Mutating a minibinder against an HPF/RaiA family protein

The binder, a helical protein of 92 residues, covered a stretch of β-sheet on an HPF/RaiA family ribosome-associated protein from Gammaproteobacteria, reaching onto neighbouring loops and the side of a helix. Its third helix lay against the strands, with the loop after its first helix alongside. All structures and outcomes here were computed, and none was tested by experiment.

Target sequence: MHIEINAADGVERSAALDDHIRERLERVERHHGNRLTQIIVHLKDTNARKGGVDKLCGMEARPTGLDPISVHAVDTDIYLAVRDASEKLDRAIEHRLGRQAAGQ

Starting binder: LLAEIARFFEQGGYLRDRALGRRYMREFLRAMKSGAVERSPDVSADAVIGAYFFFNVYLSEEERERLLREAGMSYEEFARRVREFLERAARQ

Backbone model:
């Protein structure tokens, strides 16, 4: 599974953020990795004015042979936005793939 | 209709149809300016987040400026309305 991380202006890249993203996506890979070709992560800080919902995290998963899945989260803390998006992604993939894939 | 637009953004429909995404974004901004988004029971927090994400990530700077001008909003006003919507949704 290939992971692409796109951090736009305003997002502070660090080894800790990169590690957090990869750690969160390890859960997704463990649960669904045989079914995914790629995950694309988008990070953006849209406004630094006042606290609130100004850090965006979007995640796109590309299942083999199916339409892409997209989830989104916002938070003042980019680490929380990433956590929330990864959890939404795991549930969205499970909903699309989980039961059908169980073929005995 | 606003319910259809909300479902589209909630589900990331713009991954399949970017042109429709731009048209729906125009309608969404108009609805937000008029207060219709805030009054609608059909618009979830996830739909608003999806629309905000599409606006910021998938549109060029020129497209963003054009859509805001057409709706009669500044970016700061748009962002404030999004924040206020999400804060109300969380107050359950």

1. Gly50Ser and Phe53Met were made together in the binder's third helix, where Gly50 grazed target His72 and Phe53 rested on target His42, Leu56, Gly58 and His72. From what the model said, the pair likely diminished binding. No reliable complex emerged. Serine may have crowded a tight spot, or methionine may have covered the sheet less well than a flat ring.

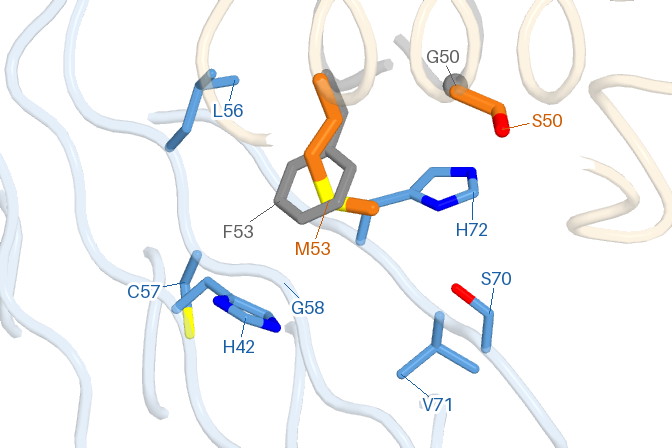
Gly50Ser and Phe53Met near target His42, Leu56, Gly58 and His72, with old side chains gray, new ones orange and target residues blue. In every panel, a dashed line is a polar contact in that particular model; the discussion ignores those that don't recur across predictions.

2. Tyr52Phe and Phe53Tyr exchanged the binder's adjacent aromatics. Tyr52 had hydrogen-bonded to target Thr46 and leaned on it and Leu56, while Phe53 lay on the sheet. In a word, the prediction was neutral. Phe52 lost the hydrogen bond but kept the packing and added target Val53; Tyr53 kept the ring's contacts and hydrogen-bonded to target Glu60. The changes may have been minor, or may have cancelled.

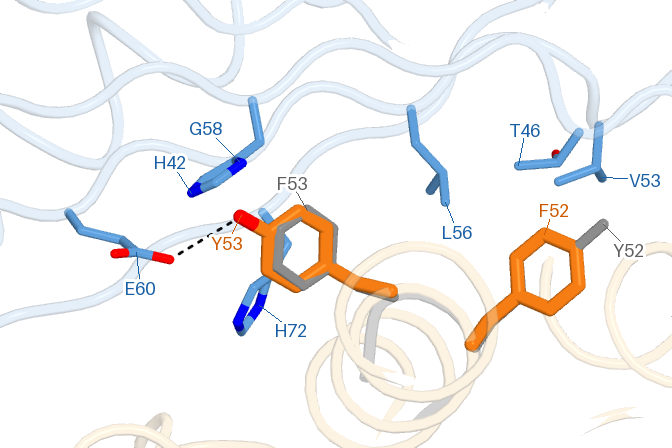
Tyr52Phe and Phe53Tyr with target His42, Thr46, Val53, Leu56, Glu60 and His72.

3. Ile49Asn replaced a third-helix side chain that sat on target His72, Ala73 and Val74. The substitution reduced predicted affinity, and the binder could no longer be placed with confidence. That largely nonpolar stretch of strand probably needed a hydrophobic partner, since burying an amide without hydrogen bonds is costly.

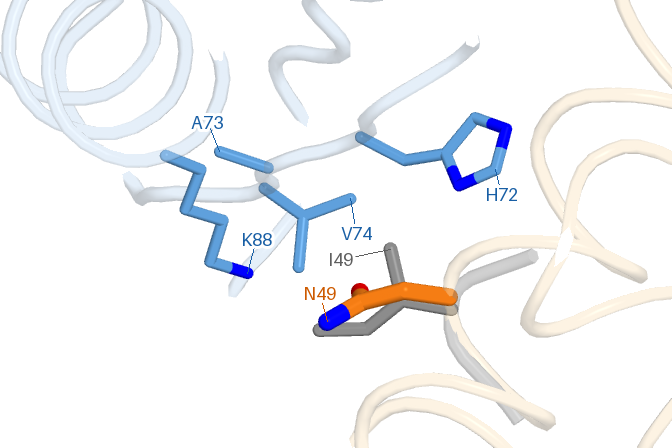
Ile49Asn beside target His72, Ala73, Val74 and Lys88.

4. Asp46Glu lengthened the third-helix acid that formed a salt bridge with Lys88 on the target's helix. Next to the best design so far, still the starting one, this mutant was predicted to bind about equally well. Glutamate kept the bridge and also lay against the lysine, whose flexibility presumably accommodated either length.

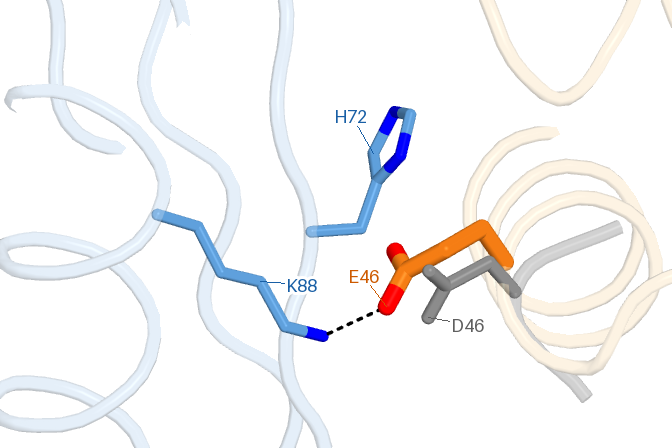
Asp46Glu with target His72 and Lys88.

5. Asp46Asn removed the charge from that same partner of target Lys88. Binding was expected to stay about level. Asparagine hydrogen-bonded to the lysine, while binder Phe53, Val57 and Tyr58 picked up target Cys57, Lys44 and His42, respectively. A polar partner apparently sufficed here.

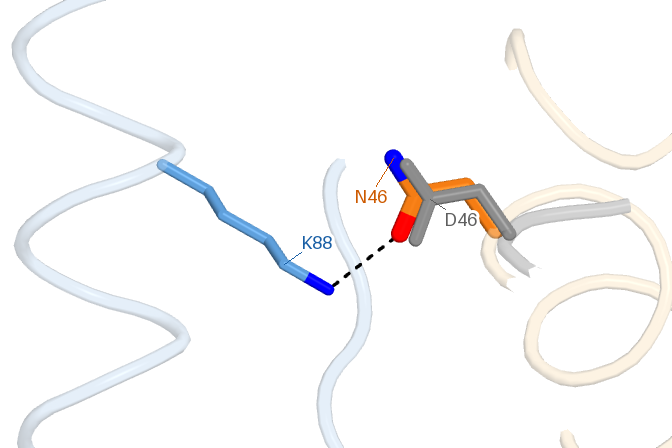
Asp46Asn with target Lys88.

6. Asn56Asp put a charge on a third-helix residue that touched target Thr46 and Leu56 and made a backbone hydrogen bond to target Lys44. By prediction, the mutant should bind much as the best design so far did. Aspartate kept the backbone bond and formed a salt bridge with Lys44, and binder Arg64 no longer sat near that like charge. The lost packing on Thr46 and Leu56 may have offset these gains.

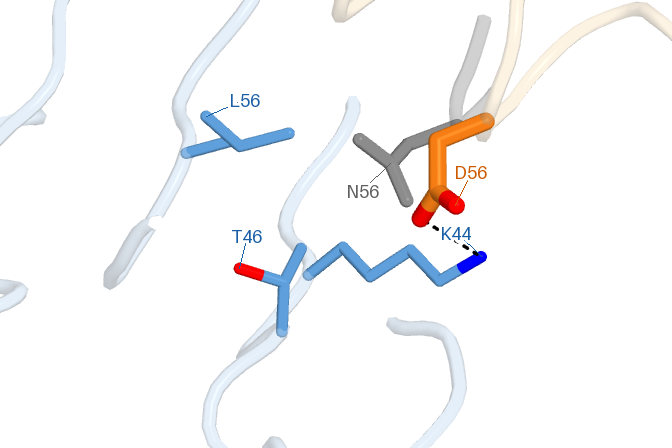
Asn56Asp among target Lys44, Thr46 and Leu56.

7. Leu15Ser shortened a residue in the binder's first loop that lay against target Glu60 and Ser70. According to the model, it likely enhanced binding greatly, and it was carried forward. Serine hydrogen-bonded to Ser70, binder Tyr14 settled onto the same residue, and binder Asp46 gained a backbone hydrogen bond to target His72, although binder Arg16 now approached target Arg96. A small hydroxyl probably suited this polar patch better than leucine and let the binder seat more closely.

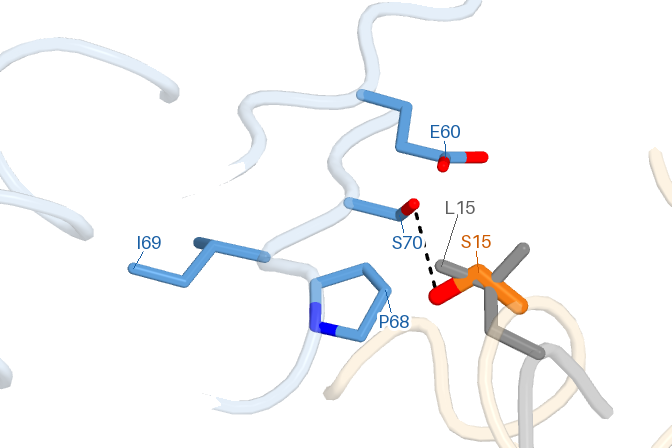
Leu15Ser near target Glu60, Pro68, Ile69 and Ser70.

8. Arg16Val was combined with Phe53Tyr. In the binder's loop, Arg16 touched target Asp67 but stood near the positive target Arg96; Phe53 now covered target His42, Cys57, Gly58 and His72. The prediction, in a word, was better, and both mutations were kept. Valine held the Asp67 contact without the charge, binder Gln11 gained a backbone hydrogen bond to Arg96, and Tyr53 touched target Leu56 in place of Cys57. Relief of repulsion was a plausible cause, but neither mutation was tried alone.

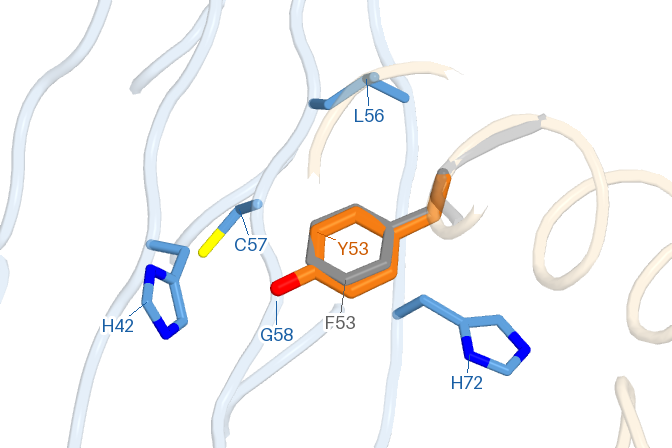
Phe53Tyr over target His42, Leu56, Cys57, Gly58 and His72.

9. Glu76Gln neutralized a residue in the binder's fifth helix with no lasting target contact. The substitution was roughly neutral for predicted affinity. Glutamine found no partner either, so the charge here probably mattered little.

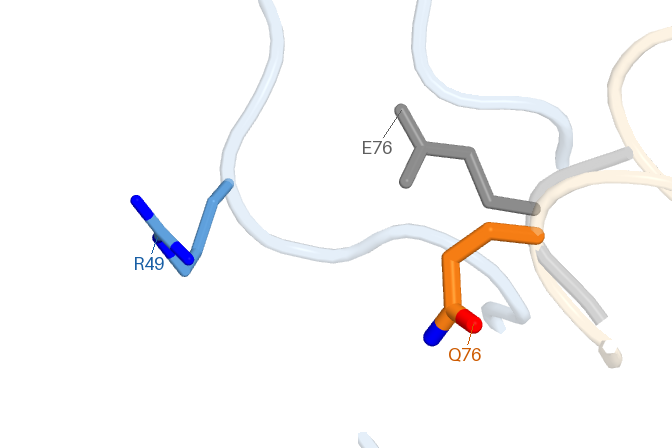
Glu76Gln with target Arg49.

10. Leu20Arg and Glu61Asp altered the binder's second and fourth helices, at positions that did not engage the target. Beside the best design so far, this mutant was modelled to bind about as well. Both new side chains also stayed off the interface, which presumably explained the tolerance.

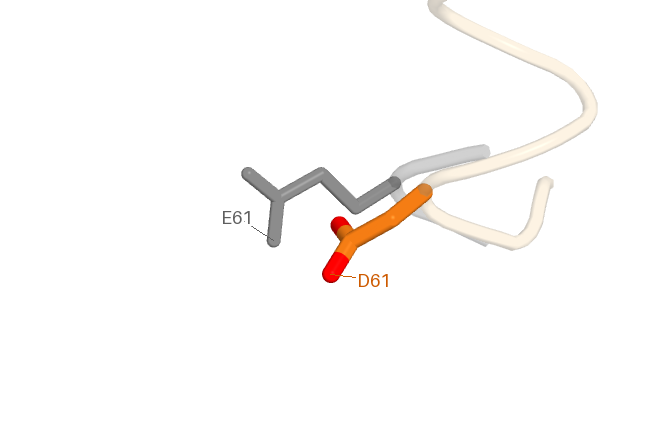
Glu61Asp, with no target residue close enough to be drawn.

11. Phe9Tyr came with Glu76Asn. Phe9, in the binder's first helix, made a backbone hydrogen bond to target His72, while Glu76 had no regular partner. Binding was expected to remain about the same. Tyr9 only brushed His72 and Asn76 stayed clear, suggesting that this backbone bond contributed little.

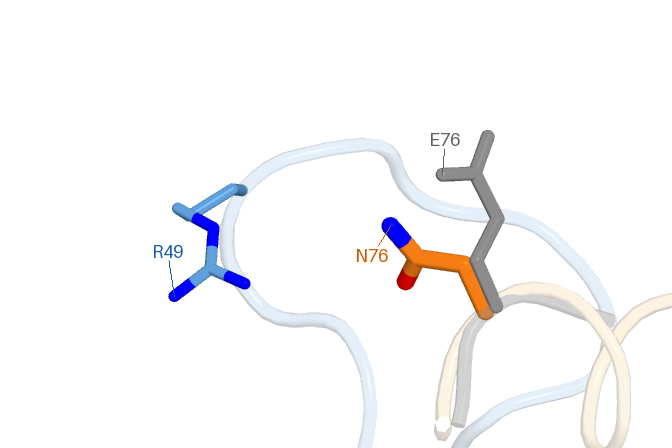
Glu76Asn with target Arg49.

12. Val16Trp put a large ring where the binder's valine had rested on target Asp67. The model indicated that this mutant should bind less avidly than the best design so far. Tryptophan gave up Asp67 and merely skimmed target Pro68 and Arg96, though binder Tyr53 gained target Cys57. The rigid indole was probably too bulky to take valine's place.

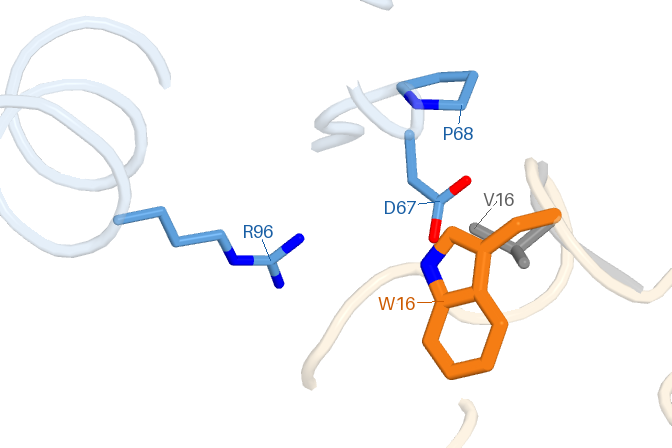
Val16Trp near target Asp67, Pro68 and Arg96.

13. Tyr53Trp was paired with Arg64Lys. Tyr53 covered target His42, Leu56, Gly58 and His72, and Arg64, in the binder's fourth helix, sat near the like charge of target Lys44. Going by the model, the pair likely diminished binding severely. Tryptophan kept the ring's contacts and added target Cys57, while Lys64 made no lasting contact. However, the backbone hydrogen bonds from binder Gln11 to target Arg96 and binder Asn56 to target Lys44 disappeared, as did Asn56's contact with target Leu56. The larger ring may have wedged the surfaces apart, though Arg64Lys could have contributed.

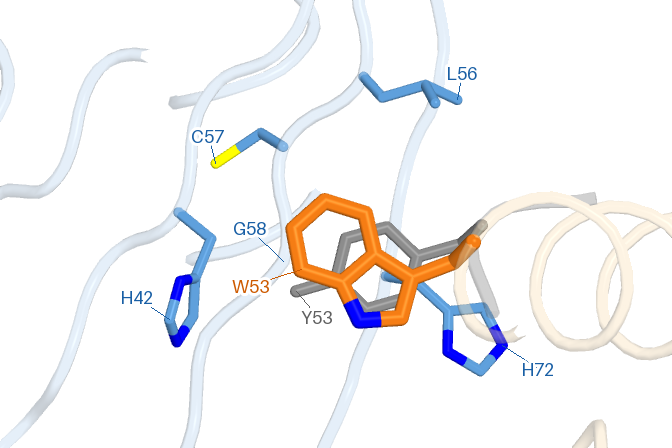
Tyr53Trp over target His42, Leu56, Cys57, Gly58 and His72.

14. Gly12Arg and Tyr75Arg changed two lightly engaged binder residues: Gly12, in the loop, skirted target Ser70 and His72, and Tyr75, in the fifth helix, just reached target Thr46. Summed up briefly, the prediction was far worse, with no trustworthy binding arrangement. Arginine may not have fitted where glycine approached the strand, or the added positive charge may have repelled the target's lysines and arginines; the two mutations could not be separated.

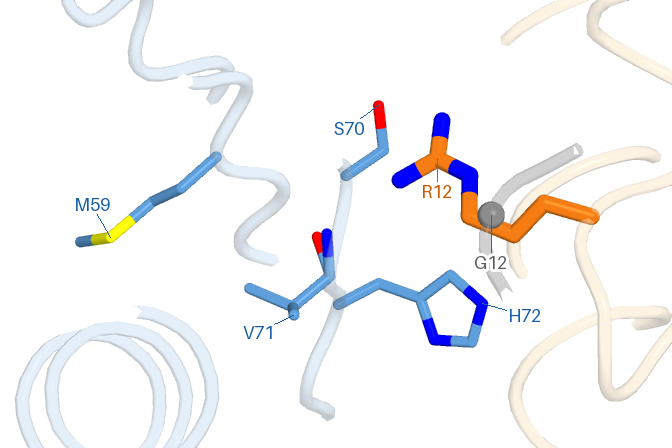
Gly12Arg beside target Met59, Ser70, Val71 and His72.

15. Tyr52Phe returned, now with Glu76Asp. Binder Tyr52 hydrogen-bonded to target Thr46 and lay against it and Leu56, while Glu76 remained off the interface. The substitutions left predicted affinity essentially unchanged. Phenylalanine kept the packing and Asp76 found no partner. As in the second mutant, the ring seemed to matter more than its hydroxyl.

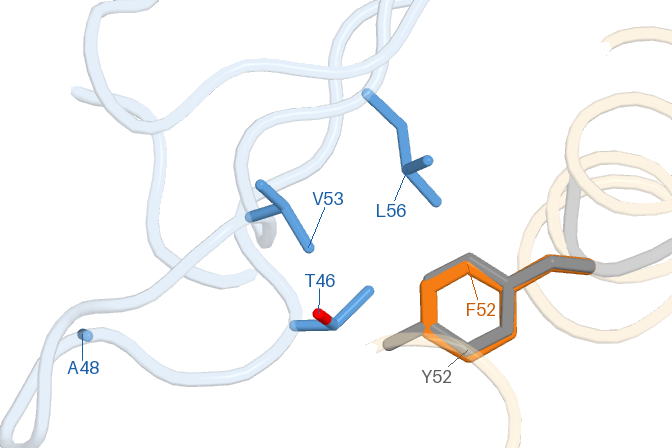
Tyr52Phe with target Thr46, Ala48, Val53 and Leu56.

16. Arg18Pro fell near the start of the binder's second helix, where arginine had no sustained contact with the target. Next to the best design so far, this mutant was predicted to bind better, and it was kept. Proline made no lasting contact either, and the addition of target Cys57 to binder Tyr53's partners hardly explained the gain. Proline often suits a helix's first turn and may have steadied the preceding binding loop.

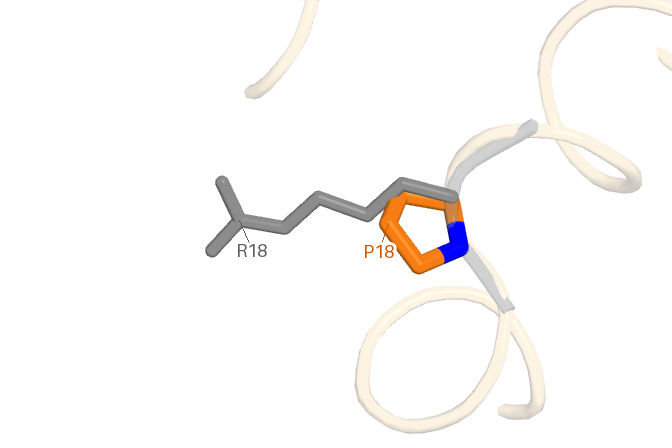
Arg18Pro, with no target residue near enough to be drawn.

The best design overall carried Leu15Ser, Arg16Val, Arg18Pro and Phe53Tyr. It was predicted to bind far better than the starting binder, with a confidently modelled interface.

Final binder: LLAEIARFFEQGGYSVDPALGRRYMREFLRAMKSGAVERSPDVSADAVIGAYYFFNVYLSEEERERLLREAGMSYEEFARRVREFLERAARQ

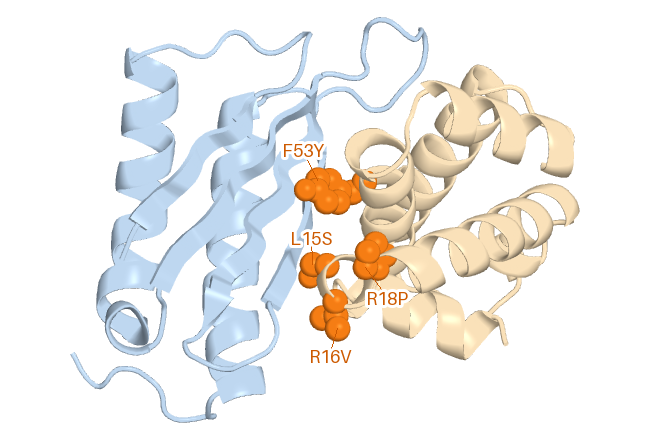
The final complex, with the target pale blue, the binder pale orange and side chains that differ from the start as orange spheres.

On the target's sheet, the predictions favored a hydrophobic side chain at binder position 49, over target His72, Ala73 and Val74, and phenylalanine or tyrosine at position 53, over target His42, Gly58 and His72. Either ring also served at position 52, against target Leu56. Opposite target Lys88, position 46 accepted an acid or an amide, as did position 56 beside target Lys44. In the binder's loop, they favored a small hydroxyl at position 15 for target Ser70, the largest gain, and a compact, uncharged residue at position 16 against target Asp67, followed by proline at position 18.

They disfavored a polar amide at binder position 49 and tryptophan at position 16. Methionine or tryptophan at position 53, replacement of Gly12 or Gly50, Arg64Lys and Tyr75Arg also appeared in mutants predicted to bind worse, but only in pairs, so each remained a caution. Extra contacts or a new salt bridge did not by themselves raise predicted affinity; the model seemed to prefer side chains sized to let the binder lie close against the sheet.